# Design review: a minibinder for the spenito SPOC domain

The target is the SPOC domain of the RNA-binding protein spenito from Drosophila melanogaster.

Target sequence: VPDVARKCSTVWTGALILKSSLFPAKFHLTDGDTDIVESLMRDEEGKHNLRITQRLRLDPPKLDDVQKRIASSSSHAIFMGLAGSTNDTNCDDASVQTRPLRNLVSYLKQKEAAGVISLLNKETEATGVLYAFPPCDFSTELLKRTCHSLTEEGLKEDHLVIVVVRGG

Starting binder sequence: DALVDELLERLERYLEEFPDDEDIARFLRRQLRVVRRRRRRIRRGGDNEEDYRFVRFLFRYLNQVEFDPDFFDD

Structure prediction before any mutation:
């Protein structure tokens, strides 16, 4: 079990979805607070199924923009995303097939891209952006800055770095 | 107001570009509904700071990201 799972509370359990693949995941908070989780990290049915529909190339100008959004946002949160259990997911779509999180991690590493999700709370109109980064220099630095107990061995486990920035 | 019209045109053009990708289309249709509602509020006047912040937020988002229907297939 990665060091972050022992030191940081699981605050979101659900699935990331890309095309017809569903990836069970658990998000462990390393920075920020849980208000973003309750207000933004749900689909239109209120379920923890978050669908990736865009990508962000891991180019320095793009990464600088993300850092600026974190710095200027009214609130943000950073999580370490680890594999979850299929038993903890709630998805009614028979067209998706469950796959282990490591497949998504490998794909994003090979494409040198983060998955991106536009978030909207229909009741409050609150907005945000969720970035699902693969391990890379930018995302590793975010984790090291926010989770001091994380070891080099913990960083070798398949993981995503989840960054949520509130819009507005 | 010209910014909002430009945003709507861009979203409609994306929808035409990706007619067969249901995930992208669903996202775009949702954004069109939200932008049209905020446009109406802006045109009524008053204190619309939040609506303008949303419009600028969405423009920045669209400039930052890429729509890729072959995301997993590449």
């Amino acid at each position: 079990v990665p060091d972050v799972a022992r030191k940081c509370s699981t605050v979101w359990t659900g699935a990331l979805i890309l095309k017809s693949s569903l990836f069970p995941a658990k998000f462990h908070l390393t920075d920020g607070d849980t208000d973003i989780v309750e207000s933004l990290m749900r689909d239109e049915e209120g379920k923890h199924n978050l669908r990736i529909t865009q990508r962000l190339r891991l180019d320095p100008p793009k990464l600088d923009d993300v850092q600026k959004r974190i710095a200027s946002s009214s609130s943000h949160a950073i999580f370490m995303g680890l594999a979850g259990s299929t038993n903890d997911t709630n998805c009614d779509d028979a067209s998706v097939q469950t796959r282990p999180l490591r497949n998504l991690v490998s794909y994003l590493k090979q494409k040198e891209a983060a998955g991106v999700i536009s978030l909207l709370n229909k009741e409050t109109e609150a907005t945000g952006v969720l970035y699902a980064f693969p391990p890379c220099d930018f995302s590793t630095e975010l984790l090291k800055r926010t989770c001091h107990s994380l070891t080099e061995e913990g960083l070798k486990e398949d993981h995503l770095v989840i960054v949520v920035v509130r819009g507005g | 107001d010209a910014l909002v019209d430009e945003l709507l045109e861009r979203l409609e053009r994306y929808l035409e570009e990706f007619p067969d990708d249901e995930d992208i289309a669903r996202f775009l249709r949702r954004q069109l509904r939200v932008v049209r509602r905020r446009r109406r509020r802006i045109r009524r006047g008053g204190d619309n700071e939040e609506d303008y912040r949303f419009v600028r937020f969405l423009f920045r988002y669209l400039n930052q990201v890429e729509f890729d229907p072959d995301f997993f297939d590449d």

All structures and binding effects described here are predicted by computation, not measured in a laboratory.

## Binder helix 2 beside target E44

The first mutant carries R30Q in the binder's helix 2, an edit predicted to be tolerated. R30 forms a salt bridge with target E44 and a hydrogen bond to the backbone of target S118. Glutamine gives up both but hydrogen-bonds to E44, which suggests that a neutral polar partner is enough here. The starting design remains the current lead.

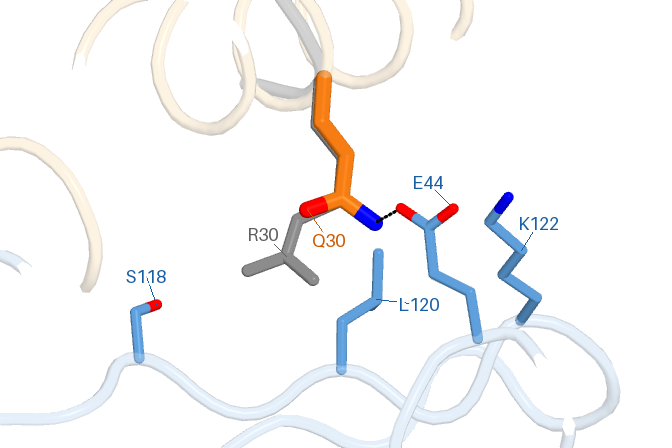
R30Q is shown with the old side chain in gray, the new one in orange, and target E44, S118, L120 and K122 in blue. Dashes in these pictures mark polar contacts in a single prediction; only those that persist from model to model count as bonds in the text.

Combining R26W with R30V is predicted to be damaging, and neither edit is kept. Tryptophan removes a positive charge near target R51 and rests against target E44, while the short valine scarcely reaches E44. Binder E66 also loses its salt bridge to target R57. Since glutamine can stand in at position 30, the cost may come from leaving E44 without a polar partner, though the tryptophan could equally be responsible.

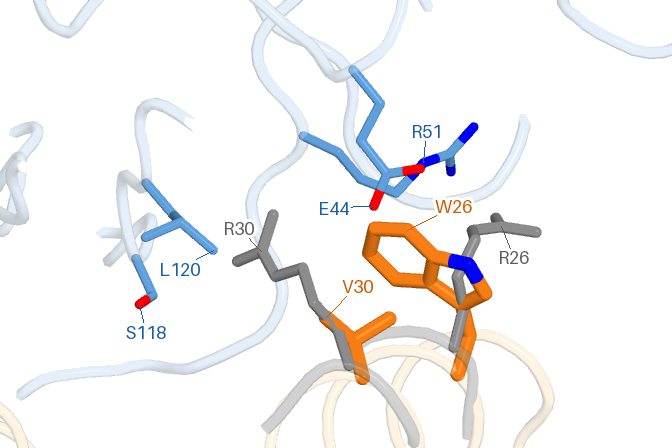
R30V and R26W are shown with target E44, R51, S118 and L120.

## The binder's C-terminal loop and helix 3

In the binder's C-terminal loop, F71M is predicted to be tolerated. Phenylalanine lies against target R55 and Y107, and its backbone hydrogen-bonds to Y107. Methionine loses that bond but keeps both neighbors and adds target L18, so a flexible hydrophobic chain seems able to replace the ring. The current lead retains F71.

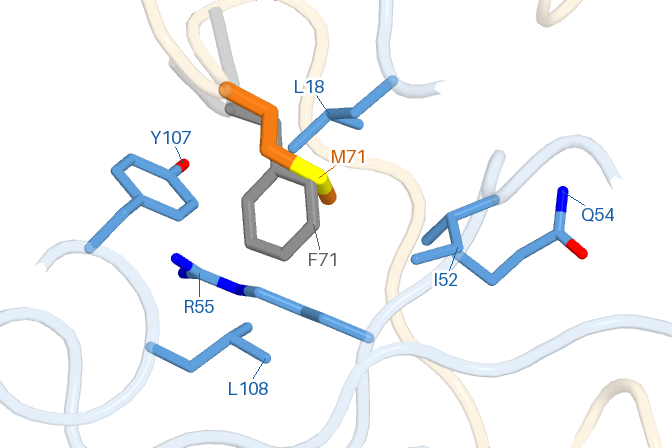
F71M is shown among target residues including L18, R55 and Y107.

Y61H, in helix 3, is predicted to be advantageous, and this mutant becomes the current lead. Tyrosine hydrogen-bonds to target Q54 and lies across Q54, V116, S118 and V129 on the target's strands. The smaller histidine keeps the Q54 bond and the V129 contact. Nearby, binder Q64 gains a hydrogen bond to target R69 and gives up its packing against target L56 and Y131. The gain comes despite reduced packing, so the site may prefer a more polar side chain, although the contacts do not settle the reason.

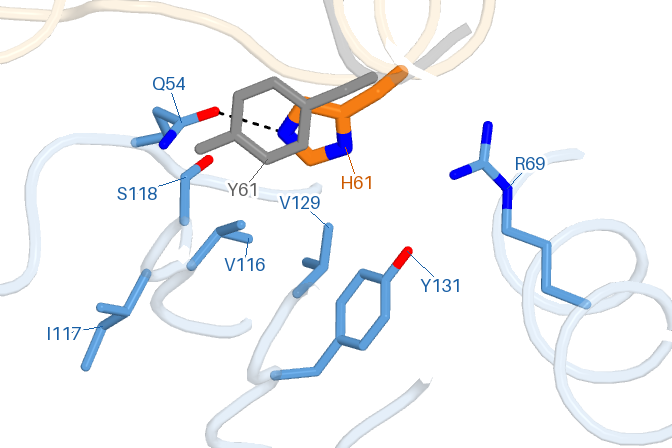
Y61H is shown with target residues including Q54, R69, V116, S118 and V129.

The next mutant pairs R38H in helix 2 with F72M in the loop and is predicted to be tolerated. Histidine loses the arginine's hydrogen bond to the backbone of target E125 and only grazes that residue. Methionine keeps the phenylalanine's contact with target K19 and also reaches target L18 and T53. The loss and gain may cancel, or both may matter little. Neither edit is carried forward.

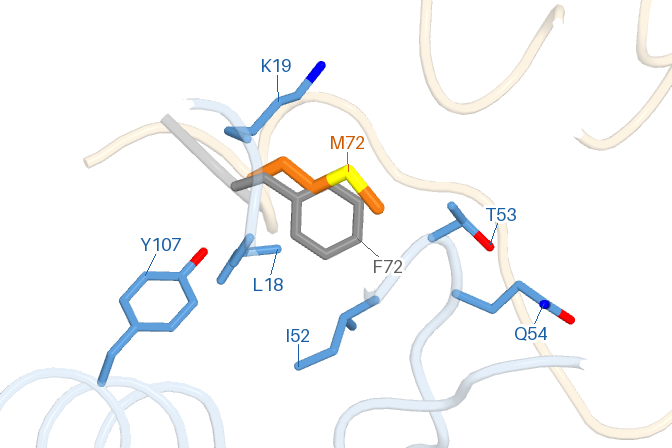
F72M is shown with target residues including L18, K19 and T53.

## Helix contacts with target D65, G168 and E125

Q64S, at the end of helix 3, is predicted to be tolerated and leaves the current lead unchanged. Serine drops the glutamine's hydrogen bonds to target D65 and R69, while the bond from its backbone to target K62 survives. The glutamine's side-chain bonds appear dispensable, perhaps because water can satisfy the same groups.

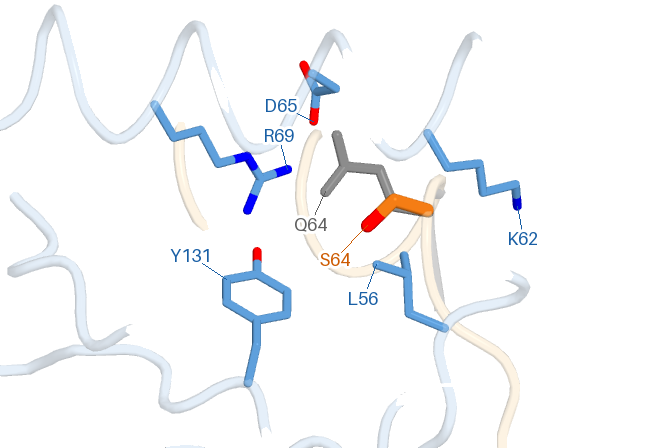
Q64S is shown with target L56, K62, D65, R69 and Y131.

Earlier in the same helix, R53Q is predicted to be tolerated. Arginine leans on target G168 and hydrogen-bonds to its backbone, whereas glutamine makes only glancing contact. This link to the end of the target chain seems to contribute little, and the edit is not adopted.

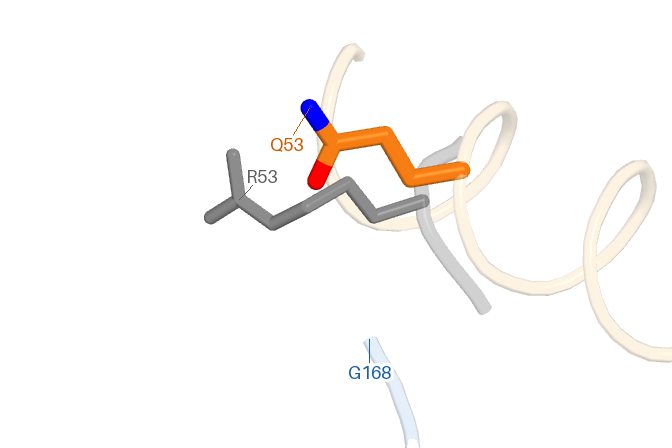
R53Q is shown beside target G168.

Together, R37K in helix 2 and F54V in helix 3 are predicted to be tolerated. Lysine preserves the positive charge and the salt bridge to target E125. Valine largely loses the phenylalanine's contact with target T127, which suggests that the ring is not essential in this setting. The current lead keeps R37 and F54.

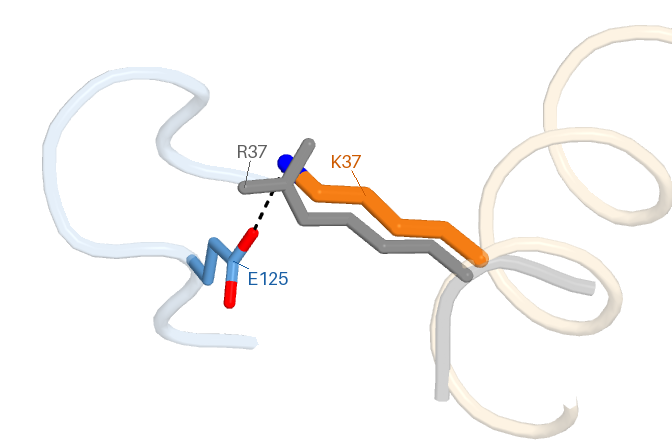
R37K is shown beside target E125.

## The middle of binder helix 3 and loop position 72

F57K with F72E is predicted to be damaging, though with some doubt, and the pair is set aside. Binder F57 rests against target V129 and G167, and binder F72 against target K19. In the mutant, lysine only brushes target G168 and glutamate finds no lasting partner. Helix 2 also loses salt bridges to target E44 and E125. Lost hydrophobic packing and a shifted pose are plausible causes, but the effects of the two edits cannot be separated.

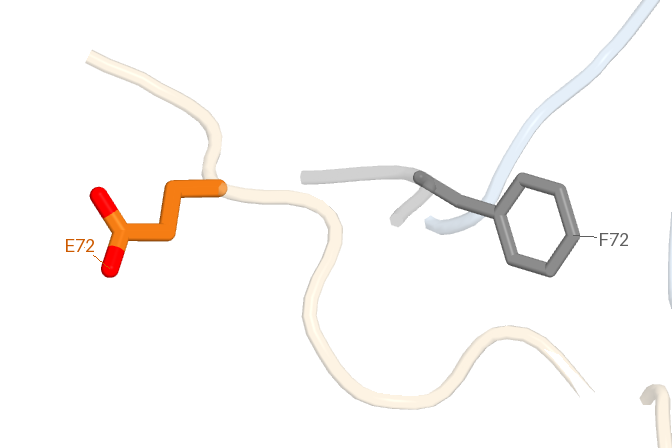
F72E is shown with the old binder laid onto the new pose and no target residue near enough to draw.

The mutant combining F57W and H61F is predicted to be severely damaging and is discarded. In the current lead, both positions touch target V129, and H61 hydrogen-bonds to target Q54. The mutant cannot be placed reliably on the target, so there are no new contacts to interpret. A phenylalanine side chain cannot make the Q54 bond, and tryptophan may crowd the site, but both explanations are conjecture.

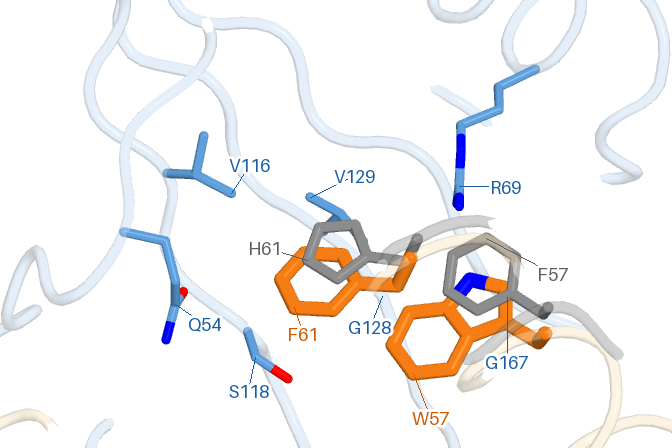
F57W and H61F are shown with target residues including Q54, V129 and G167.

Removing a side chain with R60G is predicted to be tolerated. Arginine forms a salt bridge with target D65 but also sits near the positive target R69. Glycine has neither interaction and hardly meets R69, so the lost attraction and relieved repulsion may balance. R60 stays in the current lead.

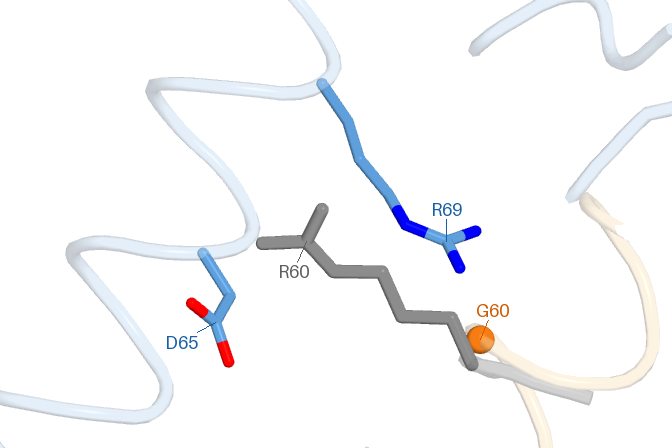
R60G is shown with target D65 and R69.

F57D together with F72L is predicted to be advantageous, and both edits join H61 in the current lead. Aspartate sits against target G168, leaving the phenylalanine's contacts with target V129 and G167. At position 72, contact with target K19 gives way to leucine packing among target L18, F23 and Y107, with a hydrogen bond from the leucine's backbone to Y107. That hydrophobic fit is a plausible source of the gain, but neither edit is tested alone. The outcome does suggest that position 57 need not be aromatic.

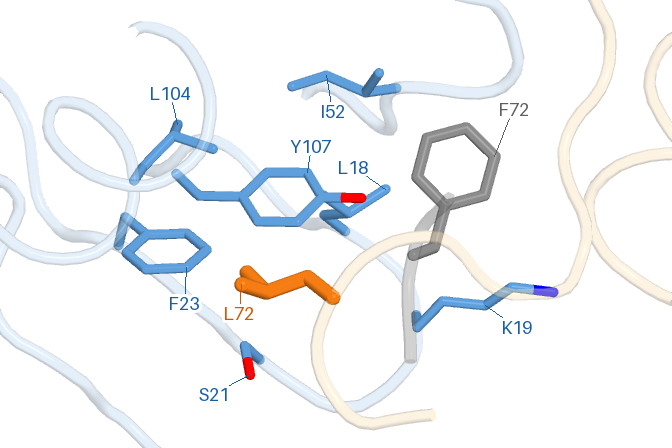
F72L is shown among target residues including L18, K19, F23 and Y107.

## The target's strands and the surface around Y107

H61R is predicted to be advantageous, making this mutant the current lead. Arginine keeps the histidine's hydrogen bond to target Q54 and its contact with target V129, and it adds hydrogen bonds to target S118 and the backbone of target G168. Its reach and its hydrogen-bond donors appear to outweigh the nearby positive charge of target R69. Binder D57, which forms a salt bridge with R69 in this mutant, may soften that repulsion.

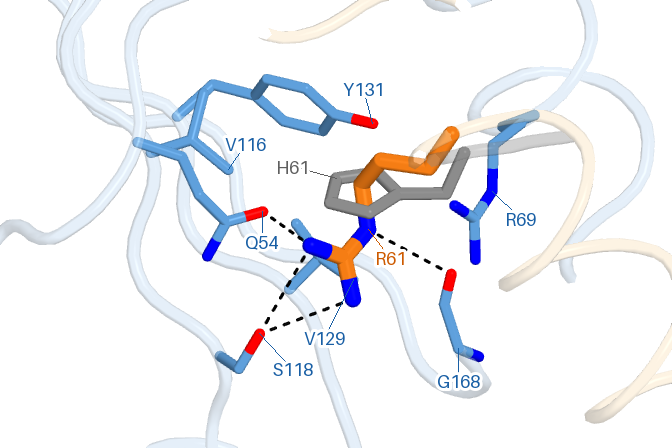
H61R is shown with target residues including Q54, R69, S118, V129 and G168.

The pairing of R37Y and F71W is predicted to be tolerated, and the current lead stands. Tyrosine stays against target E125, exchanging a salt bridge for a hydrogen bond. Tryptophan keeps the phenylalanine's contacts with target L18, K19 and Y107, leaves S21, and extends to I52, Q54, R55 and L108. The broader footprint brings no net gain, possibly because binder R41 and R60 lose their salt bridges to target E125 and D65.

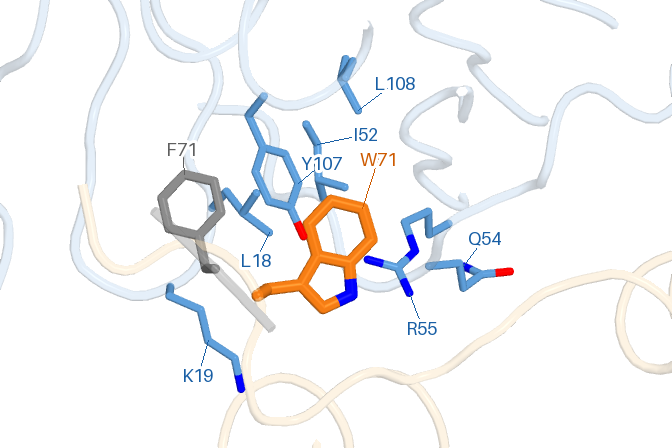
F71W is shown among target residues including L18, K19, R55, Y107 and L108.

## The interface as a whole

The best design overall carries F57D, Y61R and F72L, with position 61 reached by way of histidine. Relative to the start, this combination is predicted to be strongly advantageous, and its interface is modelled with moderate confidence.

Final binder sequence: DALVDELLERLERYLEEFPDDEDIARFLRRQLRVVRRRRRRIRRGGDNEEDYRFVRDLFRRLNQVEFDPDFLDD

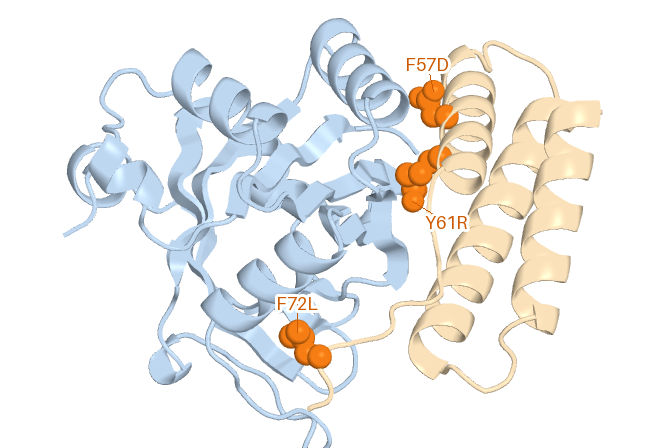
The whole final complex is shown with the target in pale blue, the binder in pale orange, and side chains that differ from the start as orange spheres.

The clearest preference is at binder position 61, where single edits isolate the effect. The predictions favor a long hydrogen-bond donor that reaches target Q54, S118 and G168 while lying against V129, with arginine ahead of histidine and histidine ahead of tyrosine. They also favor, as a pair, aspartate at binder position 57 near target R69 and leucine at 72 against target F23 and Y107. Binder position 71 accepts each hydrophobic side chain tried beside target Y107.

Along helix 2, the predictions support a polar or positive residue at 30 facing target E44, while the arginines facing target E125 allow some substitution. Binder positions 53, 54, 60 and 64 also look permissive. Binder D21, D23 and E66 form salt bridges with target K19, R51 and R55, respectively, and binder F27, V65 and F67 gather around target Q54, but the importance of these positions is untested.

The combinations to avoid are F57W with H61F above all, then R26W with R30V, and probably F57K with F72E. Although those pairs isolate no single cause, the predictions favor keeping hydrogen-bonding side chains at binder positions 30 and 61 and a hydrophobic one at 72.